# Antibody Fv variants against ALG13 from *Cacopsylla melanoneura*

The target is the UDP-N-acetylglucosamine transferase subunit ALG13 from *Cacopsylla melanoneura*, possibly a single domain of it.

Target sequence: MKIERGATPLFACNLQPWYLKKKTHEIKDFKMALSQVLVTVGTTNFDDLIDKTQSDEVLQILKSKGCKKLIIQFGNGQIEPHVKHNSDDFTVDSYDYKSSLADDIKSSDLVISHAGAGTSLEVLEAGKLLVTVVNESLMDNHQLELAKKFYEQGYSLYCVPNDLPVTLKSLTPTKIKQLKPFPPSSTYKFNDYLENVLGFSQIK

Starting antibody Fv, heavy chain (HC) and light chain (LC), each numbered sequentially: VH: EVQLQQSGAELVRAGSSVKMSCKASGYTFTDYYSNWVKQRPGQGLEWIGYIRSDNGFTKYNEKFKGKTTLTVDKSSSTAYMQLRSLTSEDSAVYFCARRPLKTTSPGLDYWGQGTTLTVSS VL: DIQMTQTTSSLSASLGDRVTISCRASQDIKDVLNWYQQKPDGTVSLLIYYADELHSGVPSRFSGSGSGTDYSLTISNLEQEDIATYFCQQHYYGPLTFGGGTKLEIK

Modelled complex:
């Protein structure tokens, strides 16, 4: 354990789980903000999230958190993002689909995601701040159970679309520091984690 | 000097297929959606669907699913639309039009000249 | 699907007139409303996007207004080259939908 150099990624975010450095010394800069935010719905249709994300209320909250770039991946829904650019200091980009979200996750400080297990784990394993949004029309699946379990374990926040403004307001520097880093990924570890959260046993 | 040059008029028999083209020039083709629009006299304009020039992702108006296939060839900066199982209801002028990928502006900012399709019974 | 209604299908006006073309959406489309001009030769051009934004190169005598469900295109100081059919189009909800068009004639 001898890595102390500035080889750490240059993000202002203190969500680098692989290092045992004293993260509290790095939070004194008020410009350490949620500069880039990704909203993603995977390949699903989640129009309520897309509509809420582009509301004036949510955009103003993101700007107040220092957001300079918002990326909206809107998936297979009927609503496309149509937010006017307000200034050179805040931009909204959007797309329907990419073969991989990895680069957009890596470059973001916050990911607001549908409550899909794969996407949620990808974001948490990348050490990024996660807010999952549960699609109320799909409440009969495991999305809510997983989102709630991640919240209870201290890894992420979750909400429904109508509560997104309140949930985003709650992301203060103090709240962000209280979140736990997600453990390193492992195929066996991943399967064991899902089994514990969802109460199923894998085939032996 | 943005241009969308569409292929020439088509006269085809009912039951057959046709493939028309839209060649782009004067801009970076892969920065745009290619959209297709149908115009029949008395019916106005109908959006058929779009294809992303960079990765081939498509979205169709439900009315045209099963009728149409959109493709792109990045190397020639050309979008294609195939219509199959043609009927007289497919007789129309078909436009291609572009829309930027990286902006939330909703406009179809440049249009091709249109391709007239006539389907004979 | 969002229905876009242009109740006036044809309109006659004199050179120099101020002309207003109306467009109504079946529900709130959040100002995501475009206007297109189709010349008699079939050429289609974008005039206005996002209800009131003038597209590059469009003469300033064109303007757009409205919100919610009710939108208008205004042409001040009508010129001969403005003979065309004008279409509104919404893109807040998929699929993209167009109004039926308003044909503008001089005299």
């Amino acid at each position: 354990m001898k890595i102390e150099r500035g080889a750490t990624p240059l993000f202002a975010c203190n969500l680098q789980p692989w290092y045992l450095k004293k993260k509290t010394h790095e939070i004194k800069d008020f410009k350490m903000a949620l500069s880039q935010v990704l909203v993603t719905v995977g390949t699903t249709n989640f129009d309520d999230l897309i509509d809420k994300t582009q509301s004036d209320e949510v955009l103003q909250i993101l700007k107040s958190k220092g957001c300079k770039k918002l990326i909206i991946q809107f998936g297979n829904g009927q609503i496309e993002p149509h937010v006017k650019h307000n200034s050179d200091d805040f931009t909204v980009d959007s797309y329907d689909y990419k073969s991989s979200l990895a680069d957009d996750i890596k470059s973001s400080d916050l990911v607001i995601s549908h409550a899909g297990a794969g996407t949620s784990l990808e974001v948490l394993e990348a050490g990024k701040l996660l807010v999952t949004v549960v699609n109320e029309s799909l409440m009969d699946n495991h999305q809510l159970e997983l989102a709630k379990k991640f919240y209870e374990q201290g890894y992420s926040l979750y909400c429904v679309p109508n509560d997104l403004p309140v949930t985003l307001k709650s992301l203060t520097p103090t709240k962000i520091k209280q979140l736990k880093p997600f453990p390193p990924s492992s195929t066996y570890k991943f399967n064991d984690y899902l089994e514990n959260v969802l109460g199923f046993s894998q085939i032996k | 000097e943005v241009q969308l040059q569409q292929s020439g008029a088509e006269l085809v028999r009912a039951g057959s297929s046709v493939k028309m083209s839209c060649k782009a020039s004067g801009y970076t083709f892969t920065d745009y959606y290619s959209n297709w629009v149908k115009q029949r006299p008395g019916q106005g304009l109908e959006w058929i669907g779009y294809i992303r020039s960079d990765n081939g992702f498509t979205k169709y108006n439900e009315k045209f699913k099963g009728k149409t296939t959109l493709t792109v060839d990045k190397s020639s900066s050309t979008a294609y639309m195939q219509l199959r199982s043609l009927t007289s209801e497919d007789s129309a002028v078909y436009f291609c039009a572009r829309r930027p990928l990286k902006t939330t502006s909703p406009g179809l900012d440049y249009w091709g000249q249109g391709t007239t399709l006539t389907v004979s019974s | 699907d969002i229905q876009m209604t242009q109740t006036t299908s044809s309109l006659s006006a004199s050179l120099g007139d101020r002309v207003t073309i109306s467009c109504r959406a079946s529900q709130d489309i959040k100002d995501v409303l475009n206007w297109y001009q189709q010349k008699p030769d079939g050429t289609v051009s974008l005039l206005i996007y996002y209800a009131d934004e003038l597209h590059s190169g469009v003469p300033s005598r064109f303007s757009g207004s409205g919100s919610g469900t009710d939108y208008s295109l205004t042409i001040s100081n009508l010129e001969q080259e403005d003979i065309a059919t004008y279409f509104c189009q919404q893109h807040y909800y998929g699929p993209l939908t167009f109004g039926g068009g308003t044909k503008l004639e001089i005299k």

Structures and binding effects described here are all computational predictions; none has been measured.

## HC Arg99Lys

For binding to the target, HC Arg99Lys is predicted to be neutral, and the starting antibody remains the template. Residue 99 lies in CDR-H3, where HC Arg99 forms a salt bridge with target Glu80. HC Lys99 keeps that salt bridge and adds a hydrogen bond to target His82, along with packing against it. Elsewhere, HC Lys59 gains a hydrogen bond to the backbone of target Gly75, and LC Tyr93 gains packing on target Gln78. Both side chains are positively charged, which probably explains why the link to the acidic Glu80 survives. The extra contacts bring no predicted gain here.

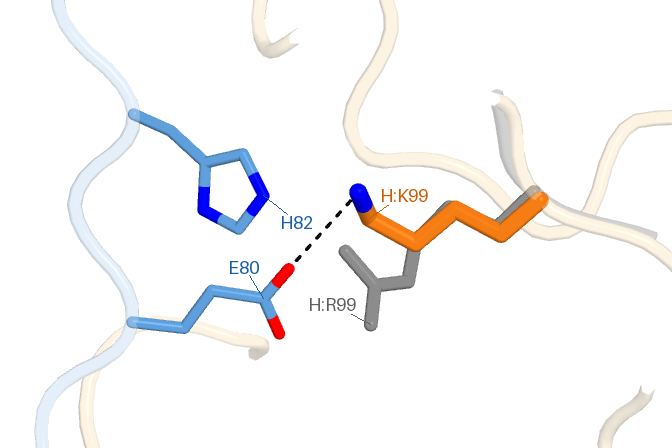
Close-up of HC Arg99Lys, with the old side chain in gray, the new one in orange and target residues Glu80 and His82 in blue. Only one of the repeated predictions is pictured each time, with dashes for its possible hydrogen bonds; the text goes by what most predictions agree on, which may be fewer bonds.

## HC Arg99Pro

When HC Arg99Pro is introduced into the template, binding to the target is predicted to be greatly weakened, so the template does not change. The position is again the CDR-H3 site facing target Glu80. Proline has no charge with which to replace arginine's salt bridge, a likely reason for the loss. The antibody is no longer placed confidently on the target, so no new contacts can be read. As this is a single replacement, the predicted loss belongs to it alone.

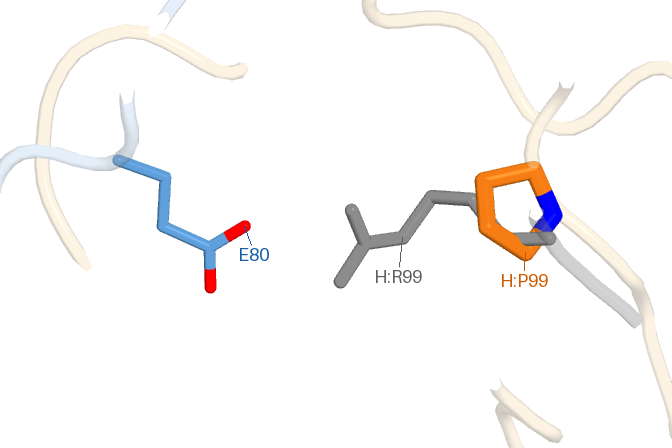
Close-up of HC Arg99Pro, with target residue Glu80.

## HC Leu101Ile with LC Tyr50Trp

Relative to the template, HC Leu101Ile together with LC Tyr50Trp makes the antibody a predicted equivalent binder of the target, and the template is kept. HC Leu101, in CDR-H3, has only marginal contact with target Ser94, and HC Ile101 has no lasting contact at all. LC Tyr50, in CDR-L2, packs on target His82 and Lys84 and hydrogen-bonds to the backbone of His82. LC Trp50 gives up that hydrogen bond but packs on His82, Val83 and Lys84, plausibly because its aromatic surface is larger.

Other contacts shift too. HC Lys59 gains a salt bridge with target Glu80 and LC Tyr93 packs on Gln78, while HC Tyr50 loses its hydrogen bond to Asp96 and HC Thr104 loses its contacts with Val83. Gains and losses may offset each other.

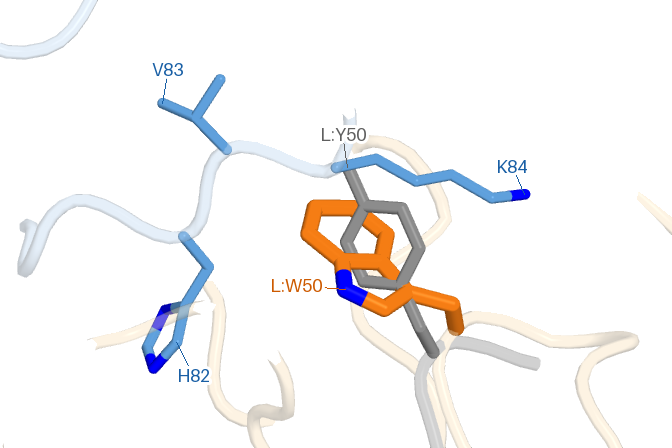
Close-up of LC Tyr50Trp, with target residues His82, Val83 and Lys84.

## HC Tyr50His and HC Arg52Asp with LC Gly94Asp

The predicted affinity of the HC Tyr50His, HC Arg52Asp and LC Gly94Asp variant for the target decreases greatly, and the template stands. In the template, two CDR-H2 residues meet target Asp96: HC Tyr50 through a hydrogen bond and HC Arg52 through a salt bridge. HC Arg52 also hydrogen-bonds to the backbone of target Tyr97. In CDR-L3, LC Gly94 pairs backbone to backbone with target Gln78.

The variant has no reliable placement on the target. HC Arg52Asp exchanges a positive charge for a negative one opposite an acidic residue, which probably contributes, but the three replacements cannot be separated.

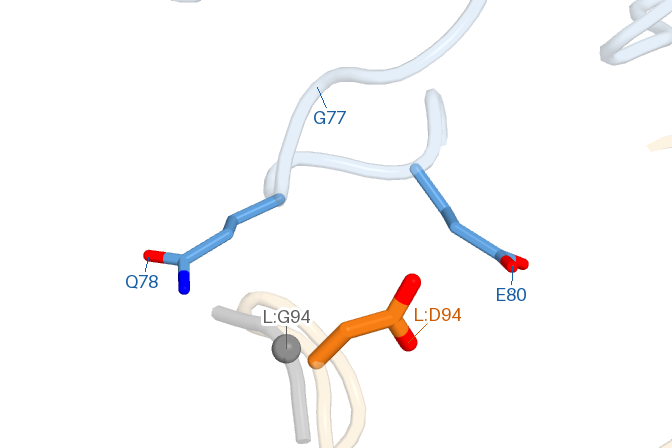
Close-up of LC Gly94Asp, with target residues Gly77, Gln78 and Glu80.

## HC Tyr50Phe with LC Tyr92Phe and LC Pro95Ile

The HC Tyr50Phe, LC Tyr92Phe and LC Pro95Ile variant is predicted to lose much of its affinity for the target, and the template is retained. HC Tyr50 in CDR-H2 hydrogen-bonds to target Asp96. LC Tyr92 in CDR-L3 hydrogen-bonds to target Asp51 and packs on Ile79. LC Pro95, in the same loop, has little contact with Gln78.

Phenylalanine keeps the aromatic ring but lacks the hydroxyl, so the loss of polar contact with two acidic residues is a reasonable suspect. The modelled placement is too uncertain to confirm this, or to show which replacement matters most.

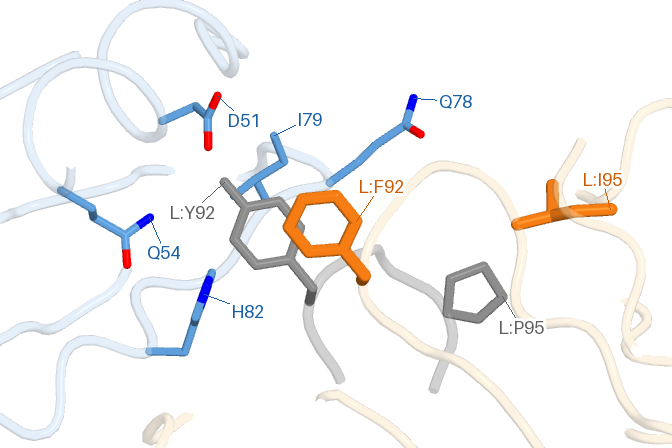
Close-up of LC Tyr92Phe and LC Pro95Ile, with target residues Asp51, Gln54, Gln78, Ile79 and His82.

## HC Tyr50Phe with LC Val32Gly and LC Pro95Val

HC Tyr50Phe with LC Val32Gly and LC Pro95Val, when placed in the template, is predicted to shift binding to the target strongly and unfavorably. The template is again unchanged. HC Tyr50 supplies the hydrogen bond to target Asp96, LC Val32 in CDR-L1 packs on target His82, and LC Pro95 in CDR-L3 lies at the edge of Gln78.

No dependable arrangement on the target emerges. Glycine has no side chain to pack on His82, and phenylalanine has no hydroxyl for Asp96; either deficit could contribute, and the variant does not apportion the loss.

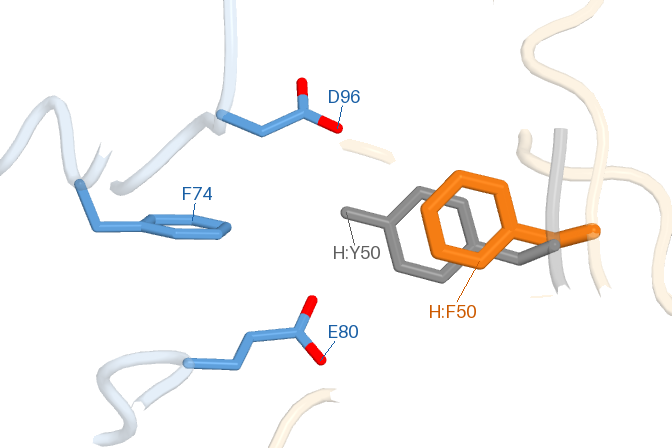
Close-up of HC Tyr50Phe, with target residues Phe74, Glu80 and Asp96.

## HC Phe57Ala with HC Lys59Gly

For binding to the target, HC Phe57Ala with HC Lys59Gly is predicted to be highly detrimental, and the template stays in place. Both positions are in CDR-H2. HC Phe57 packs on target Asp96 and Tyr97, and HC Lys59 hydrogen-bonds to the backbone of target Gly77. The replacements remove an aromatic ring and a long polar side chain, which likely leaves this loop with little to hold. The variant's pose is unreliable, and the two effects remain entangled.

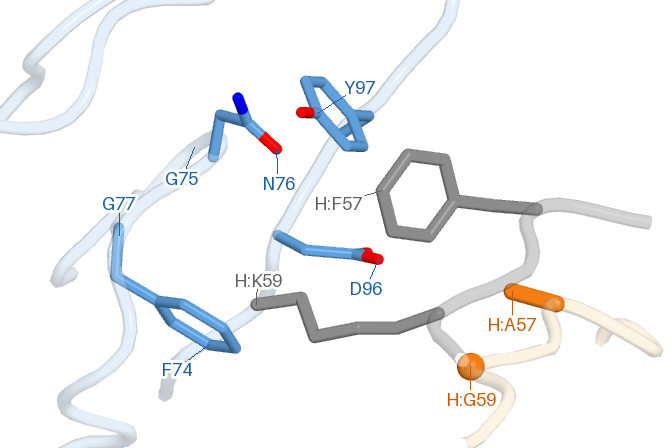
Close-up of HC Phe57Ala and HC Lys59Gly, with target residues Phe74, Gly75, Asn76, Gly77, Asp96 and Tyr97.

## HC Gly56Asp with LC Tyr50Trp

When HC Gly56Asp and LC Tyr50Trp are introduced into the template, binding to the target is predicted to be improved, and this variant becomes the new template. HC residue 56, in CDR-H2, has no lasting target contact before or after. In CDR-L2, LC Trp50 again exchanges tyrosine's hydrogen bond to the His82 backbone for packing across target His82, Val83 and Lys84.

HC Tyr50 moves its hydrogen bond from target Asp96 to Glu80 and packs there, while HC Lys59 gains a salt bridge with Glu80. HC Thr104 loses its contacts with Val83. Broader aromatic packing may help, but LC Trp50 makes the same contacts alongside HC Leu101Ile without a predicted gain. The contacts therefore do not settle the source of the improvement.

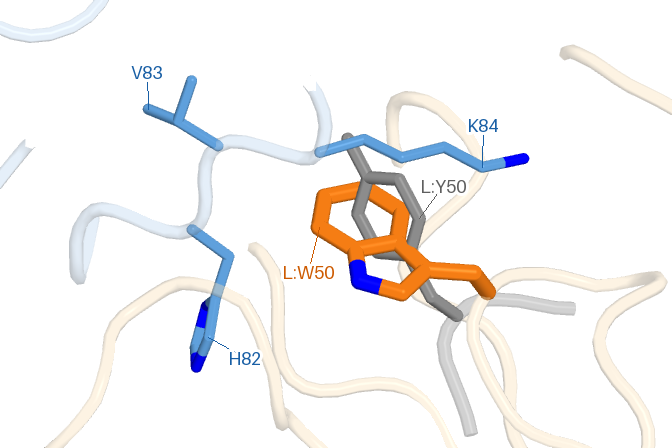
Close-up of LC Tyr50Trp, with target residues His82, Val83 and Lys84.

## HC Thr103Asp with HC Pro106Ala

Relative to the template, HC Thr103Asp with HC Pro106Ala makes the antibody a predicted poorer binder of the target, and the template is not replaced. Both residues are in CDR-H3. HC Thr103 packs on target Pro81 and Asp93, pairs backbone to backbone with Val83, and hydrogen-bonds to the backbone of Val92. HC Pro106 packs on His82.

Neither new residue keeps a steady target contact, and LC His91 and LC Tyr92 each lose a contact with Glu80. A negative charge at HC 103 probably sits poorly near target Asp93, though the share due to HC Pro106Ala is unknown.

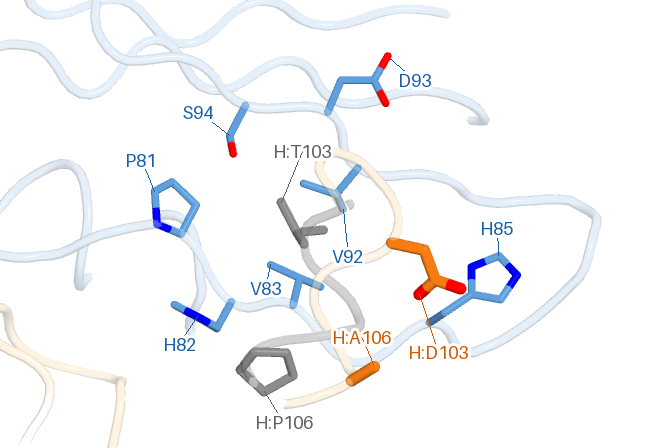
Close-up of HC Thr103Asp and HC Pro106Ala, with target residues Pro81, His82, Val83, His85, Val92, Asp93 and Ser94.

## HC Arg99Lys in the HC Asp56, LC Trp50 template

The HC Arg99Lys variant's predicted affinity for the target increases, and it becomes the new template. As in the starting antibody, HC Lys99 keeps the salt bridge with target Glu80 and adds a hydrogen bond to, and packing on, His82.

Around it, HC Tyr33 gains a hydrogen bond and packing at Glu80, while HC Tyr50 and HC Lys59 lose their contacts there. Lysine's ability to serve both Glu80 and His82 may contribute. Yet it does the same in the starting antibody with no predicted benefit, so the advantage appears to depend on the surrounding residues.

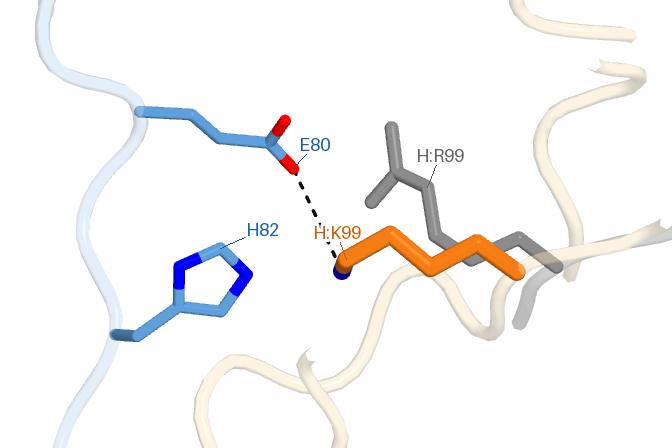
Close-up of HC Arg99Lys, with target residues Glu80 and His82.

## HC Lys59Met with HC Thr104Phe

The HC Lys59Met and HC Thr104Phe variant is predicted to lose much of its affinity for the target, leaving the template as it was. HC Lys59, in CDR-H2, hydrogen-bonds to the backbone of target Gly77; HC Thr104, in CDR-H3, packs on target Asn86. Methionine cannot replace lysine's charge or its hydrogen bond, a plausible part of the loss. The bulkier phenylalanine may also matter, but the antibody has no trustworthy placement from which to judge.

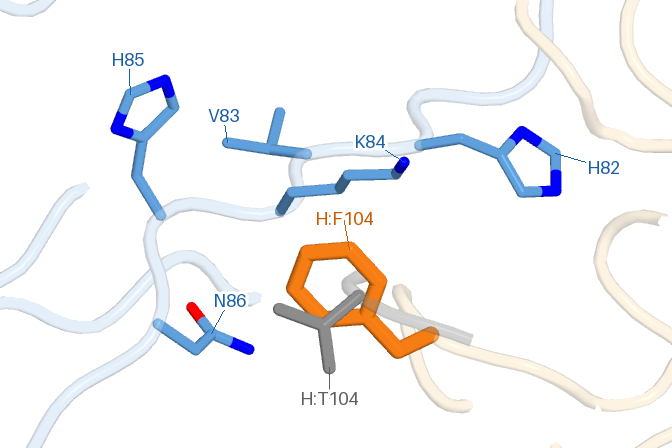
Close-up of HC Thr104Phe, with target residues His82, Val83, Lys84, His85 and Asn86.

## HC Tyr50Lys and HC Arg52Asn with HC Ser105Gln

HC Tyr50Lys, HC Arg52Asn and HC Ser105Gln, when placed in the template, are predicted to shift binding to the target favorably, and together they form the new template. In CDR-H2, HC Tyr50 has only slight contact with target Phe74 and Glu80, whereas HC Lys50 forms a salt bridge with Glu80. HC Arg52 gives up its salt bridge with Asp96, its hydrogen bond to the Ser94 backbone and its packing on Tyr95; HC Asn52 hydrogen-bonds to Asp96. HC residue 105, in CDR-H3, stays at the margin of His82.

HC Tyr33 now hydrogen-bonds to Asp96 instead of Glu80, and HC Lys59 also reaches the Asn76 backbone. LC Lys30 loses its salt bridge with Asp51, and LC Tyr92 its packing on Ile79. The new positive charge facing Glu80 is a likely contributor, but the replacements are not tested separately.

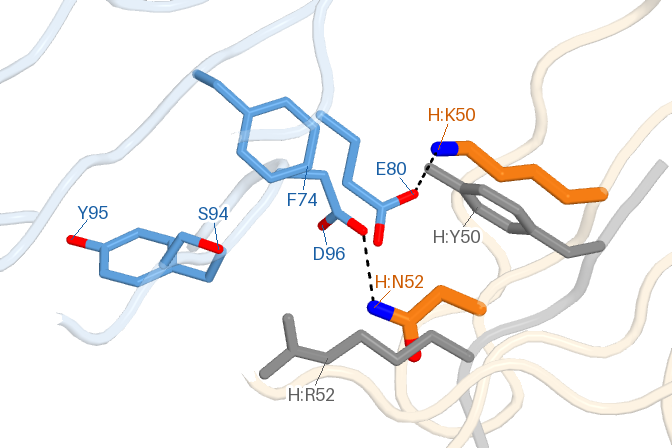
Close-up of HC Tyr50Lys and HC Arg52Asn, with target residues Phe74, Glu80, Ser94, Tyr95 and Asp96.

## HC Lys99Arg with LC Trp50Tyr

For binding to the target, HC Lys99Arg with LC Trp50Tyr is predicted to be detrimental, and the template is unchanged. HC Arg99 retains the salt bridge with target Glu80 but loses lysine's contacts with His82. LC Tyr50 regains the hydrogen bond to the His82 backbone but no longer packs on Val83.

HC Thr103 also loses its backbone pairing with Val83 and its hydrogen bond to the Val92 backbone. Reduced contact around His82 and Val83 may explain the decline, without showing which reversal costs more.

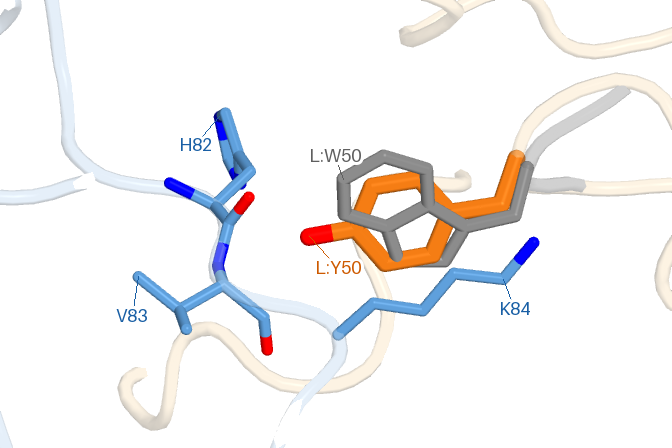
Close-up of LC Trp50Tyr, with target residues His82, Val83 and Lys84.

## HC Tyr33Ile with HC Gln105Ile

When HC Tyr33Ile and HC Gln105Ile are introduced into the template, binding to the target is predicted to be weakened, and the template is kept. HC Tyr33, in CDR-H1, packs on target Glu80 and hydrogen-bonds to Asp96; HC Ile33 has no steady contact. HC residue 105 remains marginal to His82 in either form. LC Tyr93 also loses its hydrogen bond to, and packing on, Asp47.

Isoleucine lacks a polar side-chain group for Asp96, so HC Tyr33Ile is the likelier cause, though HC Gln105Ile is not excluded.

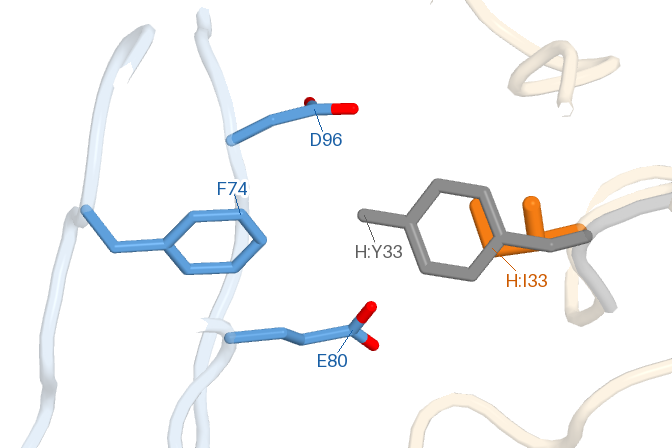
Close-up of HC Tyr33Ile, with target residues Phe74, Glu80 and Asp96.

## Final antibody

The best predicted design combines HC Tyr50Lys, HC Arg52Asn, HC Gly56Asp, HC Arg99Lys, HC Ser105Gln and LC Tyr50Trp. It is predicted to bind far better than the starting antibody, and its modelled interface is confident.

Final antibody Fv, HC and LC: VH: EVQLQQSGAELVRAGSSVKMSCKASGYTFTDYYSNWVKQRPGQGLEWIGKINSDNDFTKYNEKFKGKTTLTVDKSSSTAYMQLRSLTSEDSAVYFCARKPLKTTQPGLDYWGQGTTLTVSS VL: DIQMTQTTSSLSASLGDRVTISCRASQDIKDVLNWYQQKPDGTVSLLIYWADELHSGVPSRFSGSGSGTDYSLTISNLEQEDIATYFCQQHYYGPLTFGGGTKLEIK

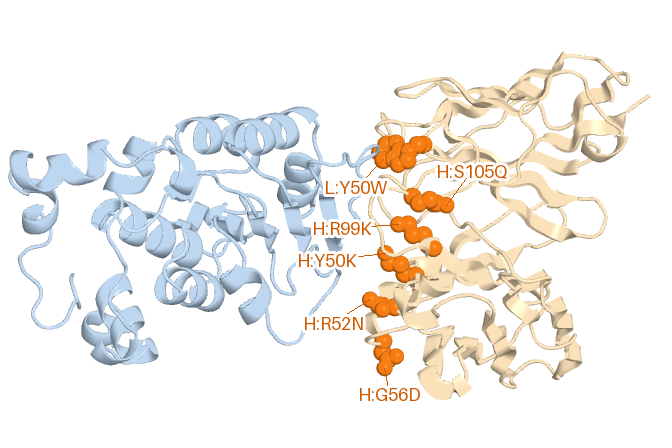
The whole final complex, with the target in pale blue, the antibody in pale orange and the side chains that differ from the start as orange spheres.

## What this target wants from a binder

The predictions favor positive or polar side chains facing the target's acidic residues. At HC 99, lysine is the preferred choice: it reaches both Glu80 and His82, although its advantage over arginine depends on the surrounding residues. Proline there is strongly disfavored. At HC 50, lysine suits Glu80 within an improved combination, while histidine and phenylalanine occur only in combinations predicted to be much worse. At HC 52, asparagine is compatible with Asp96; aspartate is best avoided, though it is not tested alone.

HC Lys59 merits keeping for its hydrogen bonds to the Asn76 and Gly77 backbones, since both combinations that remove it fare far worse. HC Tyr33 and HC Phe57 offer aromatic contact near Glu80 and Asp96, and replacing either with a smaller or purely aliphatic residue accompanies a predicted loss.

Around His82 and Val83, the predictions favor tryptophan at LC 50, with some dependence on its partners, and threonine and proline at HC 103 and HC 106. On the light chain, LC Tyr92 keeps a hydrogen bond to Asp51, and LC Gly94 pairs with the Gln78 backbone; combinations altering either are much worse. LC Asp52 suits the positive Lys84 by charge, but no variant tests it. The main things to avoid are new negative charges beside Asp93 or Asp96 and the loss of polar groups that meet the acidic residues.